# A nanobody against a Gemmatimonadota restriction endonuclease domain

Let us begin with the surface that the nanobody covered. Our target was a restriction endonuclease domain-containing protein from unclassified Gemmatimonadota, and the site ran across a helical stretch, several strands and the neighbouring loops. It was rich in arginine and lysine, with a glutamate in its helical part.

Here is the target sequence: MAGMRWARLQEDVDCKLRRGAWYRVTHVAGLEAIVDVNRRPLAVPSYVIEIVSTPPHTWTVVPQRHGGARLAAELGPRYGVCPSCRHRARLEERARAMTCTRCKGRFDIAWDEDYLGDG

And here is the starting nanobody: DVQLVESGGGLVQAGGSLRLSCAASGFTVRDYLVYWGRQAPGKGREWVSGISSGDGNKAYASSVKGRFTISRDNAKNTLYLQMNNLKPEDTALYYCAKEDDETDDDGYWGQGTQVTVSS

Folding the sequences together gives this model.
């Protein structure tokens, strides 16, 4: 795990990265980072991501504000993104943790994070 | 390779019913968020109904709620849309779709099946 890093979008921009998903960082150079998406390298500007060196272990709570009507209807006004496999799932109200139906990992839910909030 | 093949469309009088089918290959429909969308002539694509992975939670656009029912048959790897009490405004090319595994990109969708509702 030493030297490993993970990246998540910190700006609400349209790009290939899933809002709320953590991706393995393979390289950081200047104003760009290379992240692993669907087992392929993707270059992203460093300013749109946050990078951590501790393995992510909580569901990101993603609010729906801008007419992602499909996701809002299917997943609710907020949804979870699995820290391990990036699966999007409905949040169980009042739950402290959830098990991912795709990867079977169990992780706490970051209810208090205010991810991509109206800052 | 992911493939989605829609069928069951046709010409029907207002008040009638149709059942659409979407045969999927290259992935297991139970494991992904899958949905029906439609595109009327001269309009953009509109989300119609979706069914969540795992628990099979169903969601509907307000324009079809109470009239349409989404379902899936995991043994046949097939998604269905039962459309009752059809109206002329339901006339559209109907698509089924699967979200991308790790990104916010559009997913995969089929060629579509035409539904035409005459008054």
């Amino acid at each position: 795990m030493a030297g490993m890093r993970w990246a998540r979008l910190q700006e609400d921009v349209d790009c290939k990265l899933r809002r709320g998903a953590w991706y393995r960082v393979t390289h950081v150079a200047g104003l760009e980072a290379i992240v692993d998406v669907n087992r392929r390298p993707l270059a992203v500007p460093s300013y749109v991501i946050e990078i951590v060196s501790t393995p992510p272990h909580t569901w990101t709570v993603v609010p729906q504000r801008h007419g992602g009507a499909r996701l809002a209807a299917e997943l609710g006004p907020r949804y979870g993104v699995c820290p391990s496999c990036r699966h999007r799932a409905r949040l169980e109200e009042r739950a402290r943790a959830m098990t991912c139906t795709r990867c079977k990992g169990r992780f706490d839910i970051a209810w208090d994070e205010d991810y991509l909030g109206d800052g | 390779d992911v493939q989605l093949v829609e069928s069951g469309g046709g010409l029907v009088q207002a008040g009638g019913s149709l059942r659409l089918s979407c045969a999927a290959s290259g992935f297991t429909v139970r494991d992904y968020l899958v949905y029906w969308g439609r595109q009327a002539p001269g309009k953009g694509r509109e989300w119609v109904s979706g069914i969540s992975s795992g628990d099979g939670n169903k969601a509907y656009a307000s324009s079809v709620k109470g009239r349409f029912t989404i379902s899936r048959d995991n043994a046949k790897n097939t998604l269905y849309l039962q459309m009752n009490n059809l109206k002329p405004e339901d006339t559209a090319l109907y698509y089924c779709a699967k979200e991308d595994d790790e990104t916010d990109d559009d997913g995969y969708w089929g060629q579509g099946t035409q539904v035409t509702v005459s008054s």

Residues are numbered sequentially along each chain, without an antibody numbering scheme. Every structure and every effect on binding here was computed, so take them as plausible estimates rather than measurements.

At the start, the binder's acidic third binding loop, CDR3, lay against the target's Lys16, Arg18, Arg19, Arg86 and Arg88. Parts of CDR1 and CDR2, with framework Trp47, covered the helical stretch. A script made each candidate by mutating the best design so far, which I will call the parent.

## Arg33, Tyr57, Thr58 and Asp102

The first candidate carried arginine in place of Leu33, tyrosine in place of Asn57, threonine in place of Lys58 and aspartate in place of Glu102. It was predicted to diminish binding.

In CDR1, Arg33 gained a salt bridge to target Glu74 and a hydrogen bond to the backbone of target Arg88, though it sat near that residue's positive charge. In CDR3, the shorter Asp102 kept the salt bridge to target Arg86, but both it and binder Asp100 lost hydrogen bonds to target Asn38. Those losses may have outweighed the gains.

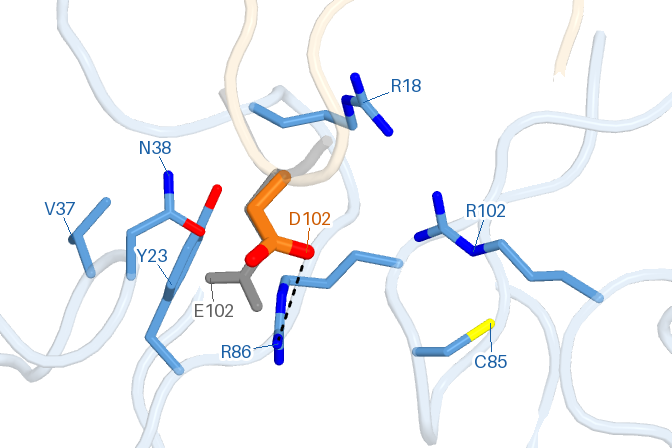
Aspartate in place of Glu102 near target Asn38 and Arg86, with the old side chain gray, the new one orange and target residues blue. These views use one predicted model apiece and draw its polar contacts as dashes; a bond that most other predictions lack is treated as absent in the text.

## Val53 and Trp105

Valine in place of Ser53, with tryptophan in place of Asp105, was also predicted to diminish binding. Position 53, in CDR2, traded its hydrogen bond to target His87 for nonpolar contact. Trp105 lay against target Cys15 and Lys16, without the aspartate's salt bridge to that lysine. Apparently, the new packing did not repay the lost polar contacts.

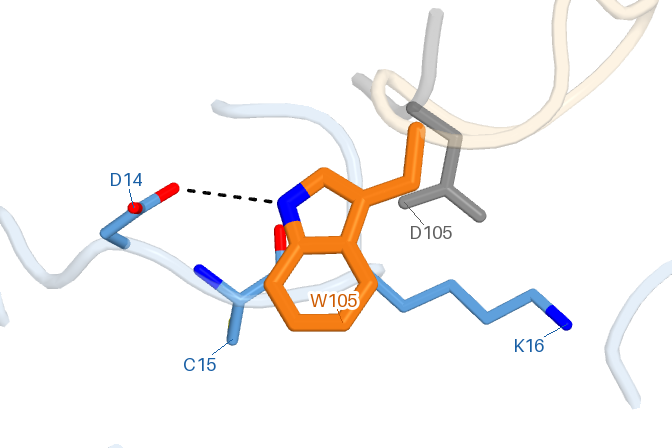
Tryptophan in place of Asp105, beside target Cys15 and Lys16.

## Asn30 and Asp102

Next came asparagine in place of Arg30 and aspartate in place of Glu102, a pair predicted to diminish binding. Neither residue at position 30 touched the target consistently. Asp102 formed salt bridges with target Arg86 and now Arg102, yet the hydrogen bonds from binder positions 100 and 102 to target Asn38 disappeared again. This suggested that glutamate's reach mattered as well as its charge.

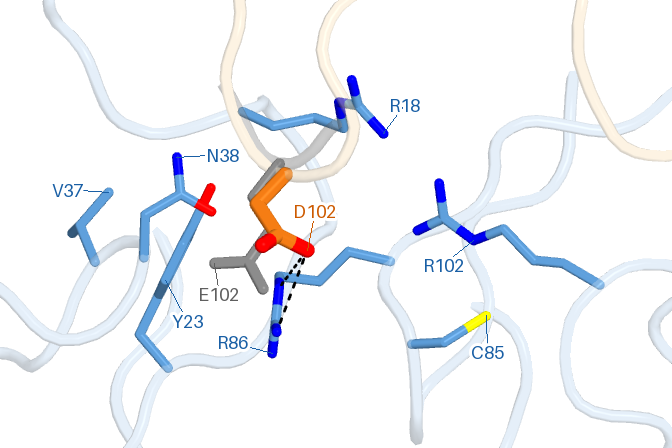
Aspartate in place of Glu102, with target Asn38, Arg86 and Arg102.

## Lys32

On its own, lysine in place of Tyr32 was predicted to diminish binding. The CDR1 tyrosine had rested against target Arg102, as aromatic rings often do with arginine. Lysine put a positive charge there, probably causing repulsion. Binder Leu33 also lost its packing against target Leu75, as did binder Asn57 against target Arg90.

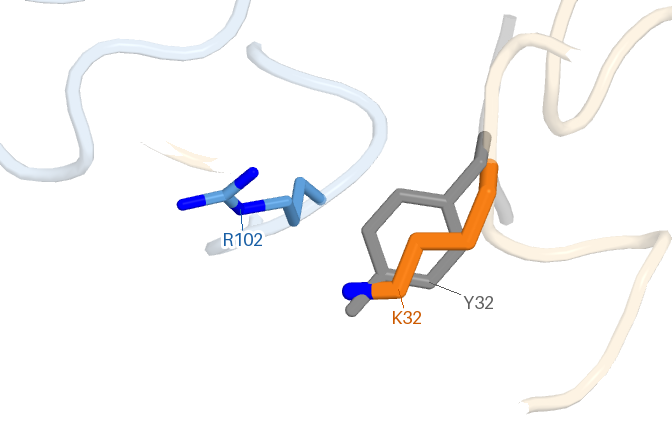
Lysine in place of Tyr32, beside target Arg102.

## Ile33, His35, Leu59 and Gln99

This candidate combined isoleucine in place of Leu33, histidine in place of Tyr35, leucine in place of Ala59 and glutamine in place of Glu99. Binding was predicted to diminish sharply.

In the parent, the first three positions covered the target's helical stretch, while Glu99 formed a salt bridge with target Arg88 that neutral glutamine could not reproduce. The candidate could not be placed reliably on the target, so the cause remained open.

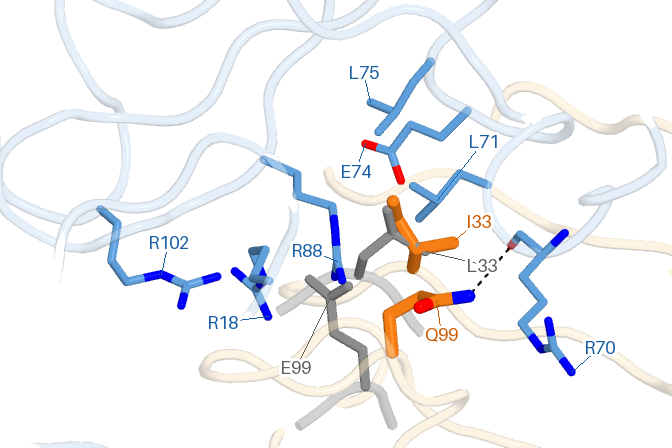
Glutamine in place of Glu99 and isoleucine in place of Leu33, with target Glu74, Leu75 and Arg88.

## Trp99, Trp101, Asn103 and Glu104

Within CDR3, tryptophan in place of both Glu99 and Asp101, asparagine in place of Thr103 and glutamate in place of Asp104 were together predicted to diminish binding greatly.

The original residues had held target Arg18 through backbone hydrogen bonds, and target Arg18, Arg19 and Arg88 through salt bridges. No trustworthy arrangement emerged for the candidate, but exchanging acids for bulky rings plausibly disrupted that network.

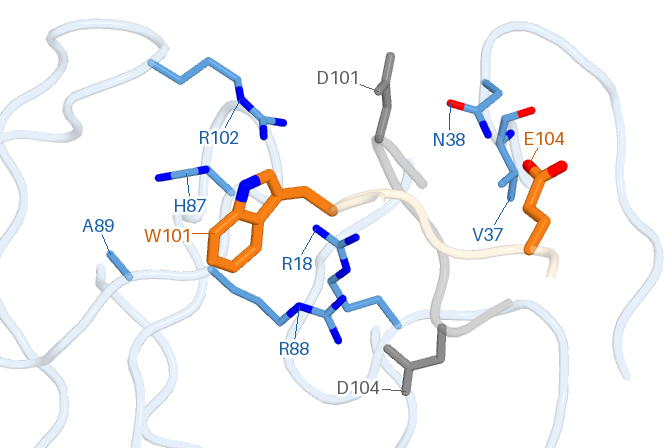
Tryptophan in place of Asp101 and glutamate in place of Asp104, laid onto the parent's pose near target Arg18, Arg88 and Arg102.

## Phe102

A single mutation, phenylalanine in place of Glu102, was predicted to diminish binding. The ring still touched target Asn38 and Arg86, and the backbone still bonded to target Tyr23, but the salt bridge and the hydrogen bond to Asn38 were gone. Binder Asp100 and Asp101 lost hydrogen bonds too, so the glutamate seemed to help position its neighbours.

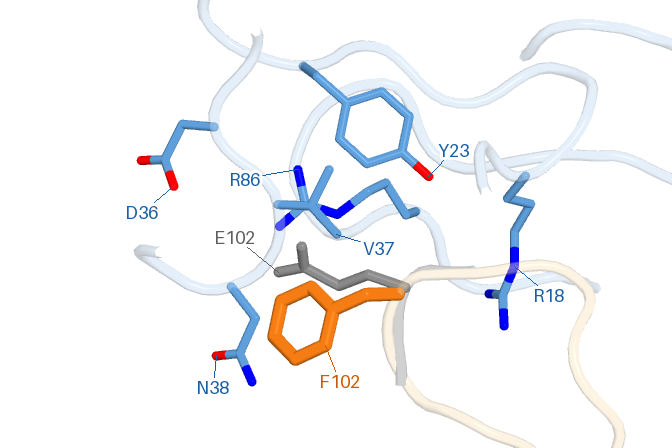
Phenylalanine in place of Glu102, with target Tyr23, Asn38 and Arg86.

## Tyr57 and Asp107

Tyrosine in place of Asn57, with aspartate in place of Gly107, was predicted to boost binding. In CDR2, Tyr57 lay against target Arg90, as asparagine had. In CDR3, Asp107 made a salt bridge to target Arg70 where glycine had made no lasting contact, and binder Asp106 gained one to target Lys16. The broader ring, the added charge or both could have helped. This candidate became the parent.

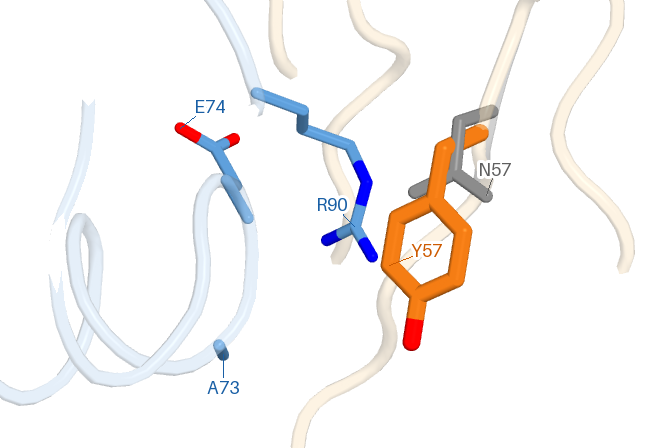
Tyrosine in place of Asn57, near target Arg90.

## Arg35

With arginine in place of Tyr35, the next candidate was predicted to boost binding. This CDR1 position kept its packing against target Arg70 and added a salt bridge to target Glu74. That pairing apparently outweighed the nearby positive charges of target Arg70 and Arg88, as well as lost bonds from binder Asp104 and Asp106 to the target's Lys16–Arg19 stretch. Arg35 was carried forward.

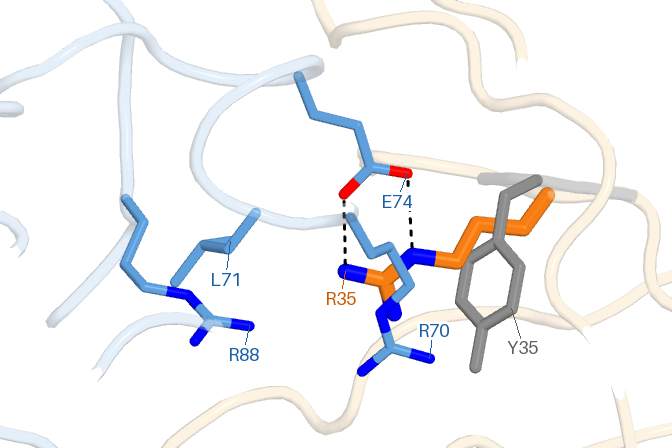
Arginine in place of Tyr35, among target Arg70, Glu74 and Arg88.

## Arg53 and Asn99

Arginine in place of Ser53 and asparagine in place of Glu99 were predicted to diminish binding severely. In this parent, Ser53 hydrogen-bonded to target His87 and Thr101, while Glu99 paired with target Arg88 and Arg102. The new contacts were too uncertain to read, but adding a positive charge and removing a negative one probably suited this basic patch poorly.

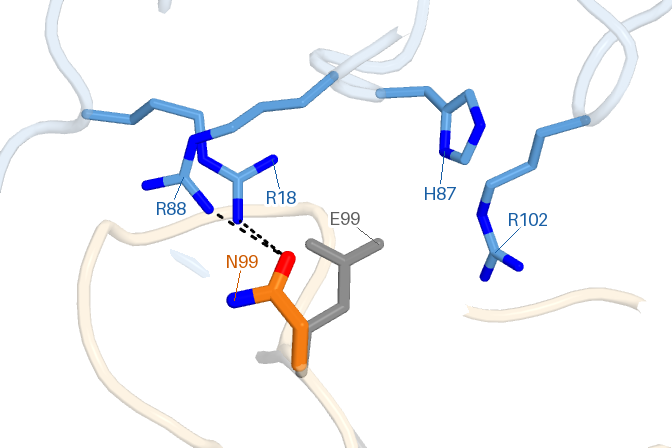
Asparagine in place of Glu99, with target Arg88 and Arg102.

## Lys35 and Lys57

Putting lysine in place of both Arg35 and Tyr57 was predicted to diminish binding greatly. Lys35 lost the packing and the salt bridge with target Glu74 while staying near positive target Arg70, so charge alone seemed no substitute for arginine's reach. Lys57 still touched target Arg90, and binder Ser53 lost its hydrogen bond to target Thr101.

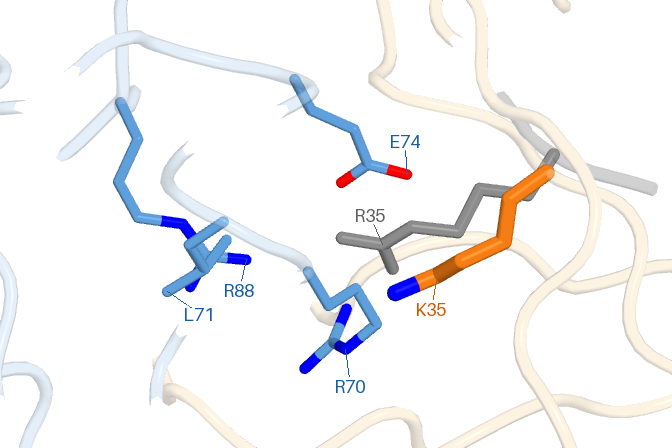
Lysine in place of Arg35, with target Arg70 and Glu74.

## Lys35, Lys54, Asp99 and Pro103

Here we had lysine in place of both Arg35 and Gly54, aspartate in place of Glu99 and proline in place of Thr103. The set was predicted to diminish binding steeply.

There was no dependable complex to inspect. However, the parent's Thr103 had made a backbone hydrogen bond to target Arg18, and proline, rigid and lacking an amide hydrogen, could have disturbed it. The salt bridges from binder positions 35 and 99 were also at risk.

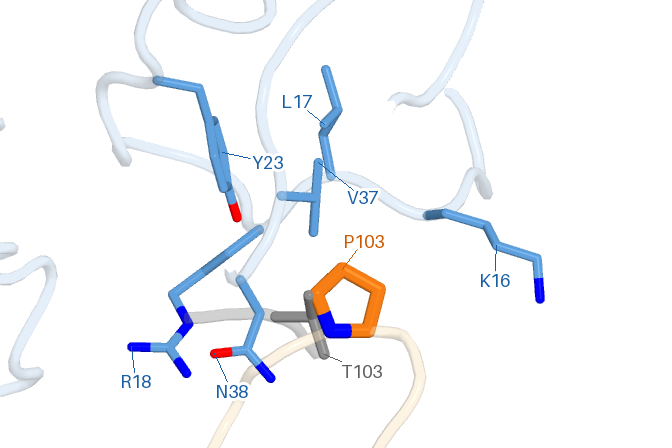
Proline in place of Thr103, near target Lys16 and Arg18.

## Ile33, Tyr35, Ser54 and Asp102

Isoleucine in place of Leu33, tyrosine in place of Arg35, serine in place of Gly54 and aspartate in place of Glu102 were predicted to diminish binding by a wide margin.

Position 33 shifted its packing from target Glu74 to Leu75, Tyr35 gave up the Glu74 salt bridge, and Ser54, like glycine, only grazed target Thr101. With Asp102, the hydrogen bonds to target Asn38 vanished once more. The cost may have been spread across both patches.

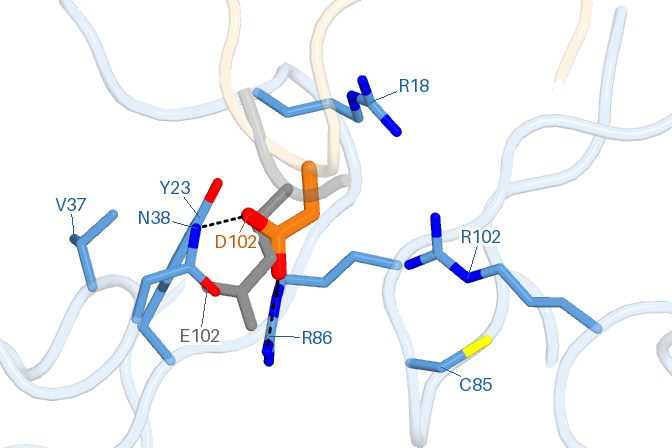
Aspartate in place of Glu102, near target Tyr23, Asn38 and Arg86.

## Leu59 and Ile104

With leucine in place of Ala59 and isoleucine in place of Asp104, binding was predicted to diminish drastically. Isoleucine could not replace the aspartate's salt bridges to target Arg18, Arg19 and Arg88, and leucine may have crowded target Ala73 and Glu74, where alanine had fitted. Both remained inferences, since the candidate's position was unresolved.

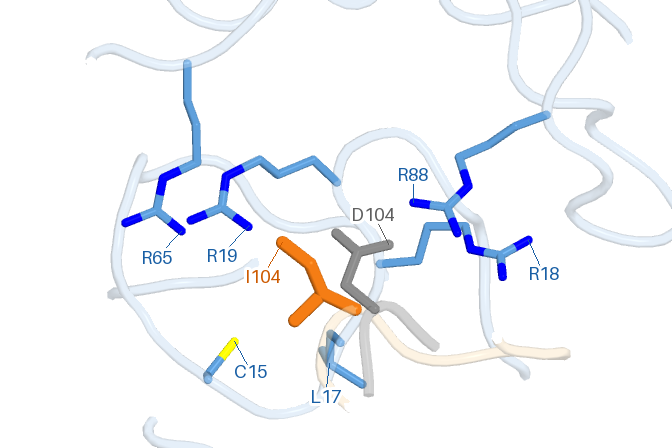
Isoleucine in place of Asp104, with target Arg18, Arg19 and Arg88.

## Asp35 and Met57

Aspartate in place of Arg35, alongside methionine in place of Tyr57, was predicted to diminish binding. The charge reversal gave position 35 a salt bridge to target Arg70 but set it beside negative target Glu74, which also lost its hydrogen bond from binder Trp47. Met57 kept contact with target Arg90. For position 35, Glu74 seemed the more useful partner.

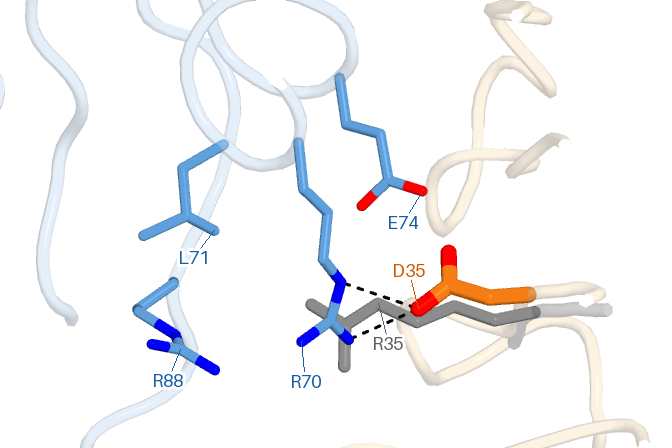
Aspartate in place of Arg35, near target Arg70 and Glu74.

## Ile57, Arg102, Ser103 and Ala105

Then came isoleucine in place of Tyr57, arginine in place of Glu102, serine in place of Thr103 and alanine in place of Asp105. They were predicted to diminish binding heavily.

The mutations removed the acids that had paired with target Arg86 and Lys16, turning the first into a positive charge. Repulsion was a plausible contributor, though no reliable structure supported that reading.

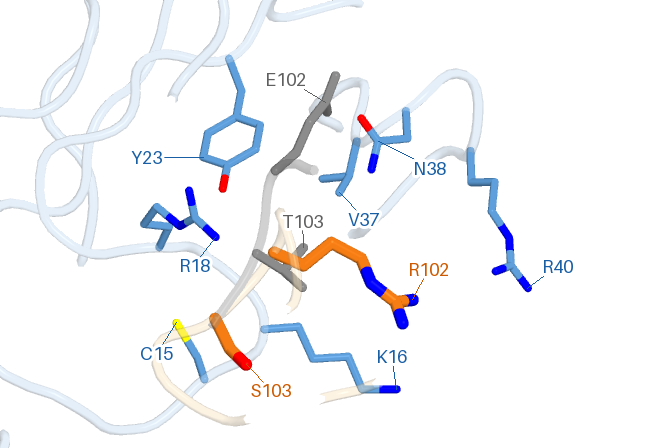
Arginine in place of Glu102 and serine in place of Thr103, with target Lys16, Arg18 and Asn38.

## Thr50 and Gly105

Threonine in place of Gly50 and glycine in place of Asp105 were predicted to boost binding. In CDR2, Gly50 had only brushed target Glu74. Threonine packed against it and hydrogen-bonded to it, while binder Leu33 and Trp47 gave up their hold on it. Gly105 lost the salt bridge to target Lys16, which was evidently dispensable here, and binder Asp31 and Asp104 gained hydrogen bonds to target Arg102 and Arg19, respectively. Both mutations passed into the parent.

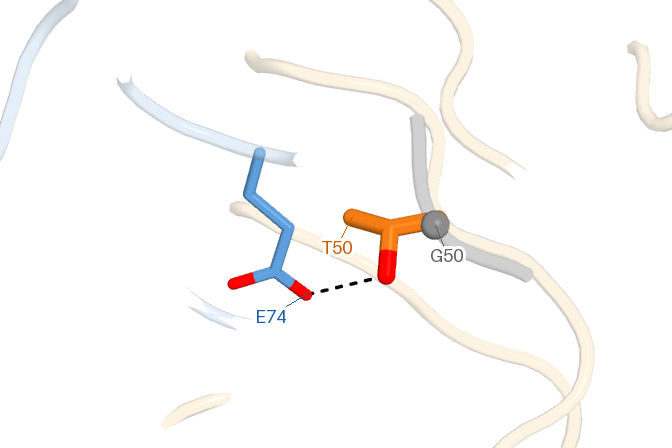
Threonine in place of Gly50, beside target Glu74.

## Met103

Methionine in place of Thr103 was, by itself, predicted to diminish binding sharply. It kept threonine's contacts with target Lys16 and Arg18 and also reached target Val37. Nearby, binder Asp100 lost its hydrogen bond to target Asn38, and binder Asp104 exchanged a bond to the backbone of target Arg19 for one to Lys16. Branched threonine may have supported the loop's shape, but the contacts did not fully explain so large an effect.

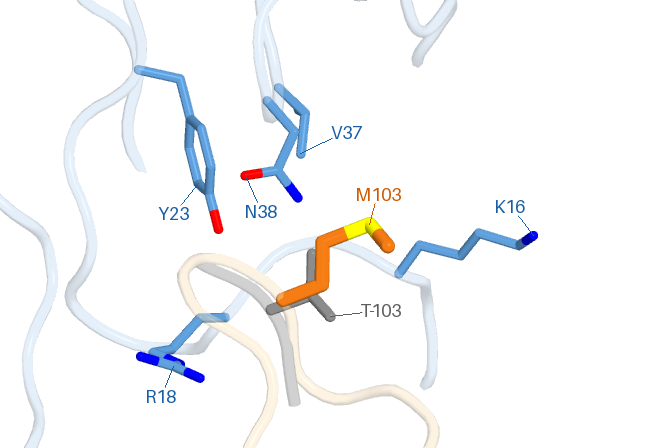
Methionine in place of Thr103, with target Lys16, Arg18 and Val37.

## Asn30, His32, Arg33 and Thr58

This candidate carried asparagine in place of Arg30, histidine in place of Tyr32, arginine in place of Leu33 and threonine in place of Lys58. The combination was predicted to boost binding, and all four were kept.

His32 preserved ring packing against target Arg102. Arg33 hydrogen-bonded to the backbone of target Arg88, whereas leucine had by now only skimmed the helical stretch. Positions 30 and 58 made no persistent contact. Binder Asp101 gained a salt bridge to target Arg102 as binder Asp31 and Glu99 lost their bonds to it, and binder Asp107 lost its pairing with target Arg70.

Notice that Asn30, Arg33 and Thr58 had all appeared in less favorable candidates, each time alongside Asp102. A combination's outcome was therefore a poor verdict on any one member.

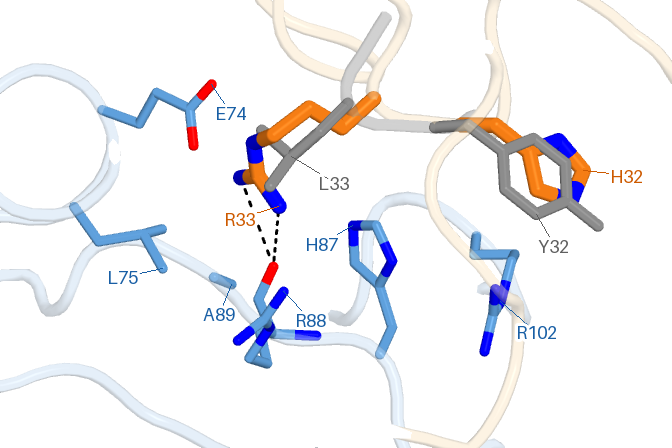
Arginine in place of Leu33 and histidine in place of Tyr32, with target Glu74, Arg88 and Arg102.

## The final design and what the predictions favored

That last candidate was the best overall, predicted to bind far better than the starting nanobody. It carried Asn30, His32, Arg33, Arg35, Thr50, Tyr57, Thr58, Gly105 and Asp107, and its interface was modelled with confidence.

Here is its sequence: DVQLVESGGGLVQAGGSLRLSCAASGFTVNDHRVRWGRQAPGKGREWVSTISSGDGYTAYASSVKGRFTISRDNAKNTLYLQMNNLKPEDTALYYCAKEDDETDGDDYWGQGTQVTVSS

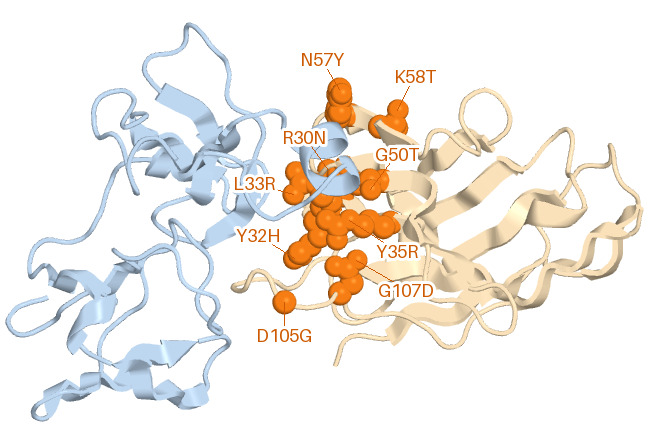
The whole final complex, with the target pale blue, the binder pale orange and side chains that differ from the start as orange spheres.

So what did this target want from a binder? The predictions favored an intact, acidic CDR3 core from Glu99 to Asp104. Binder Glu99 paired with target Arg88, binder Asp101 with target Arg102, and binder Asp104 with target Arg18 and Arg88. At binder position 102, glutamate offered both the charge for target Arg86 and the length to reach the backbone of target Asn38. At position 103, compact threonine was preferred to methionine.

Outside that core, the predictions favored engaging target Glu74 with arginine at binder position 35 and, less certainly, threonine at 50. The favored binder also had a ring at 32 against target Arg102, arginine at 33 reaching the backbone of target Arg88, a hydrogen-bonding serine at 53, tyrosine at 57 against target Arg90 and a small alanine at 59. Most of these positions were tested only in combinations.

The predictions argued against shortening Glu102, replacing the core acids with neutral or bulky side chains, and placing lysine near the target's arginines without an acidic partner in reach. Extra hydrophobic contact was not favored when it came at the expense of the core's polar network.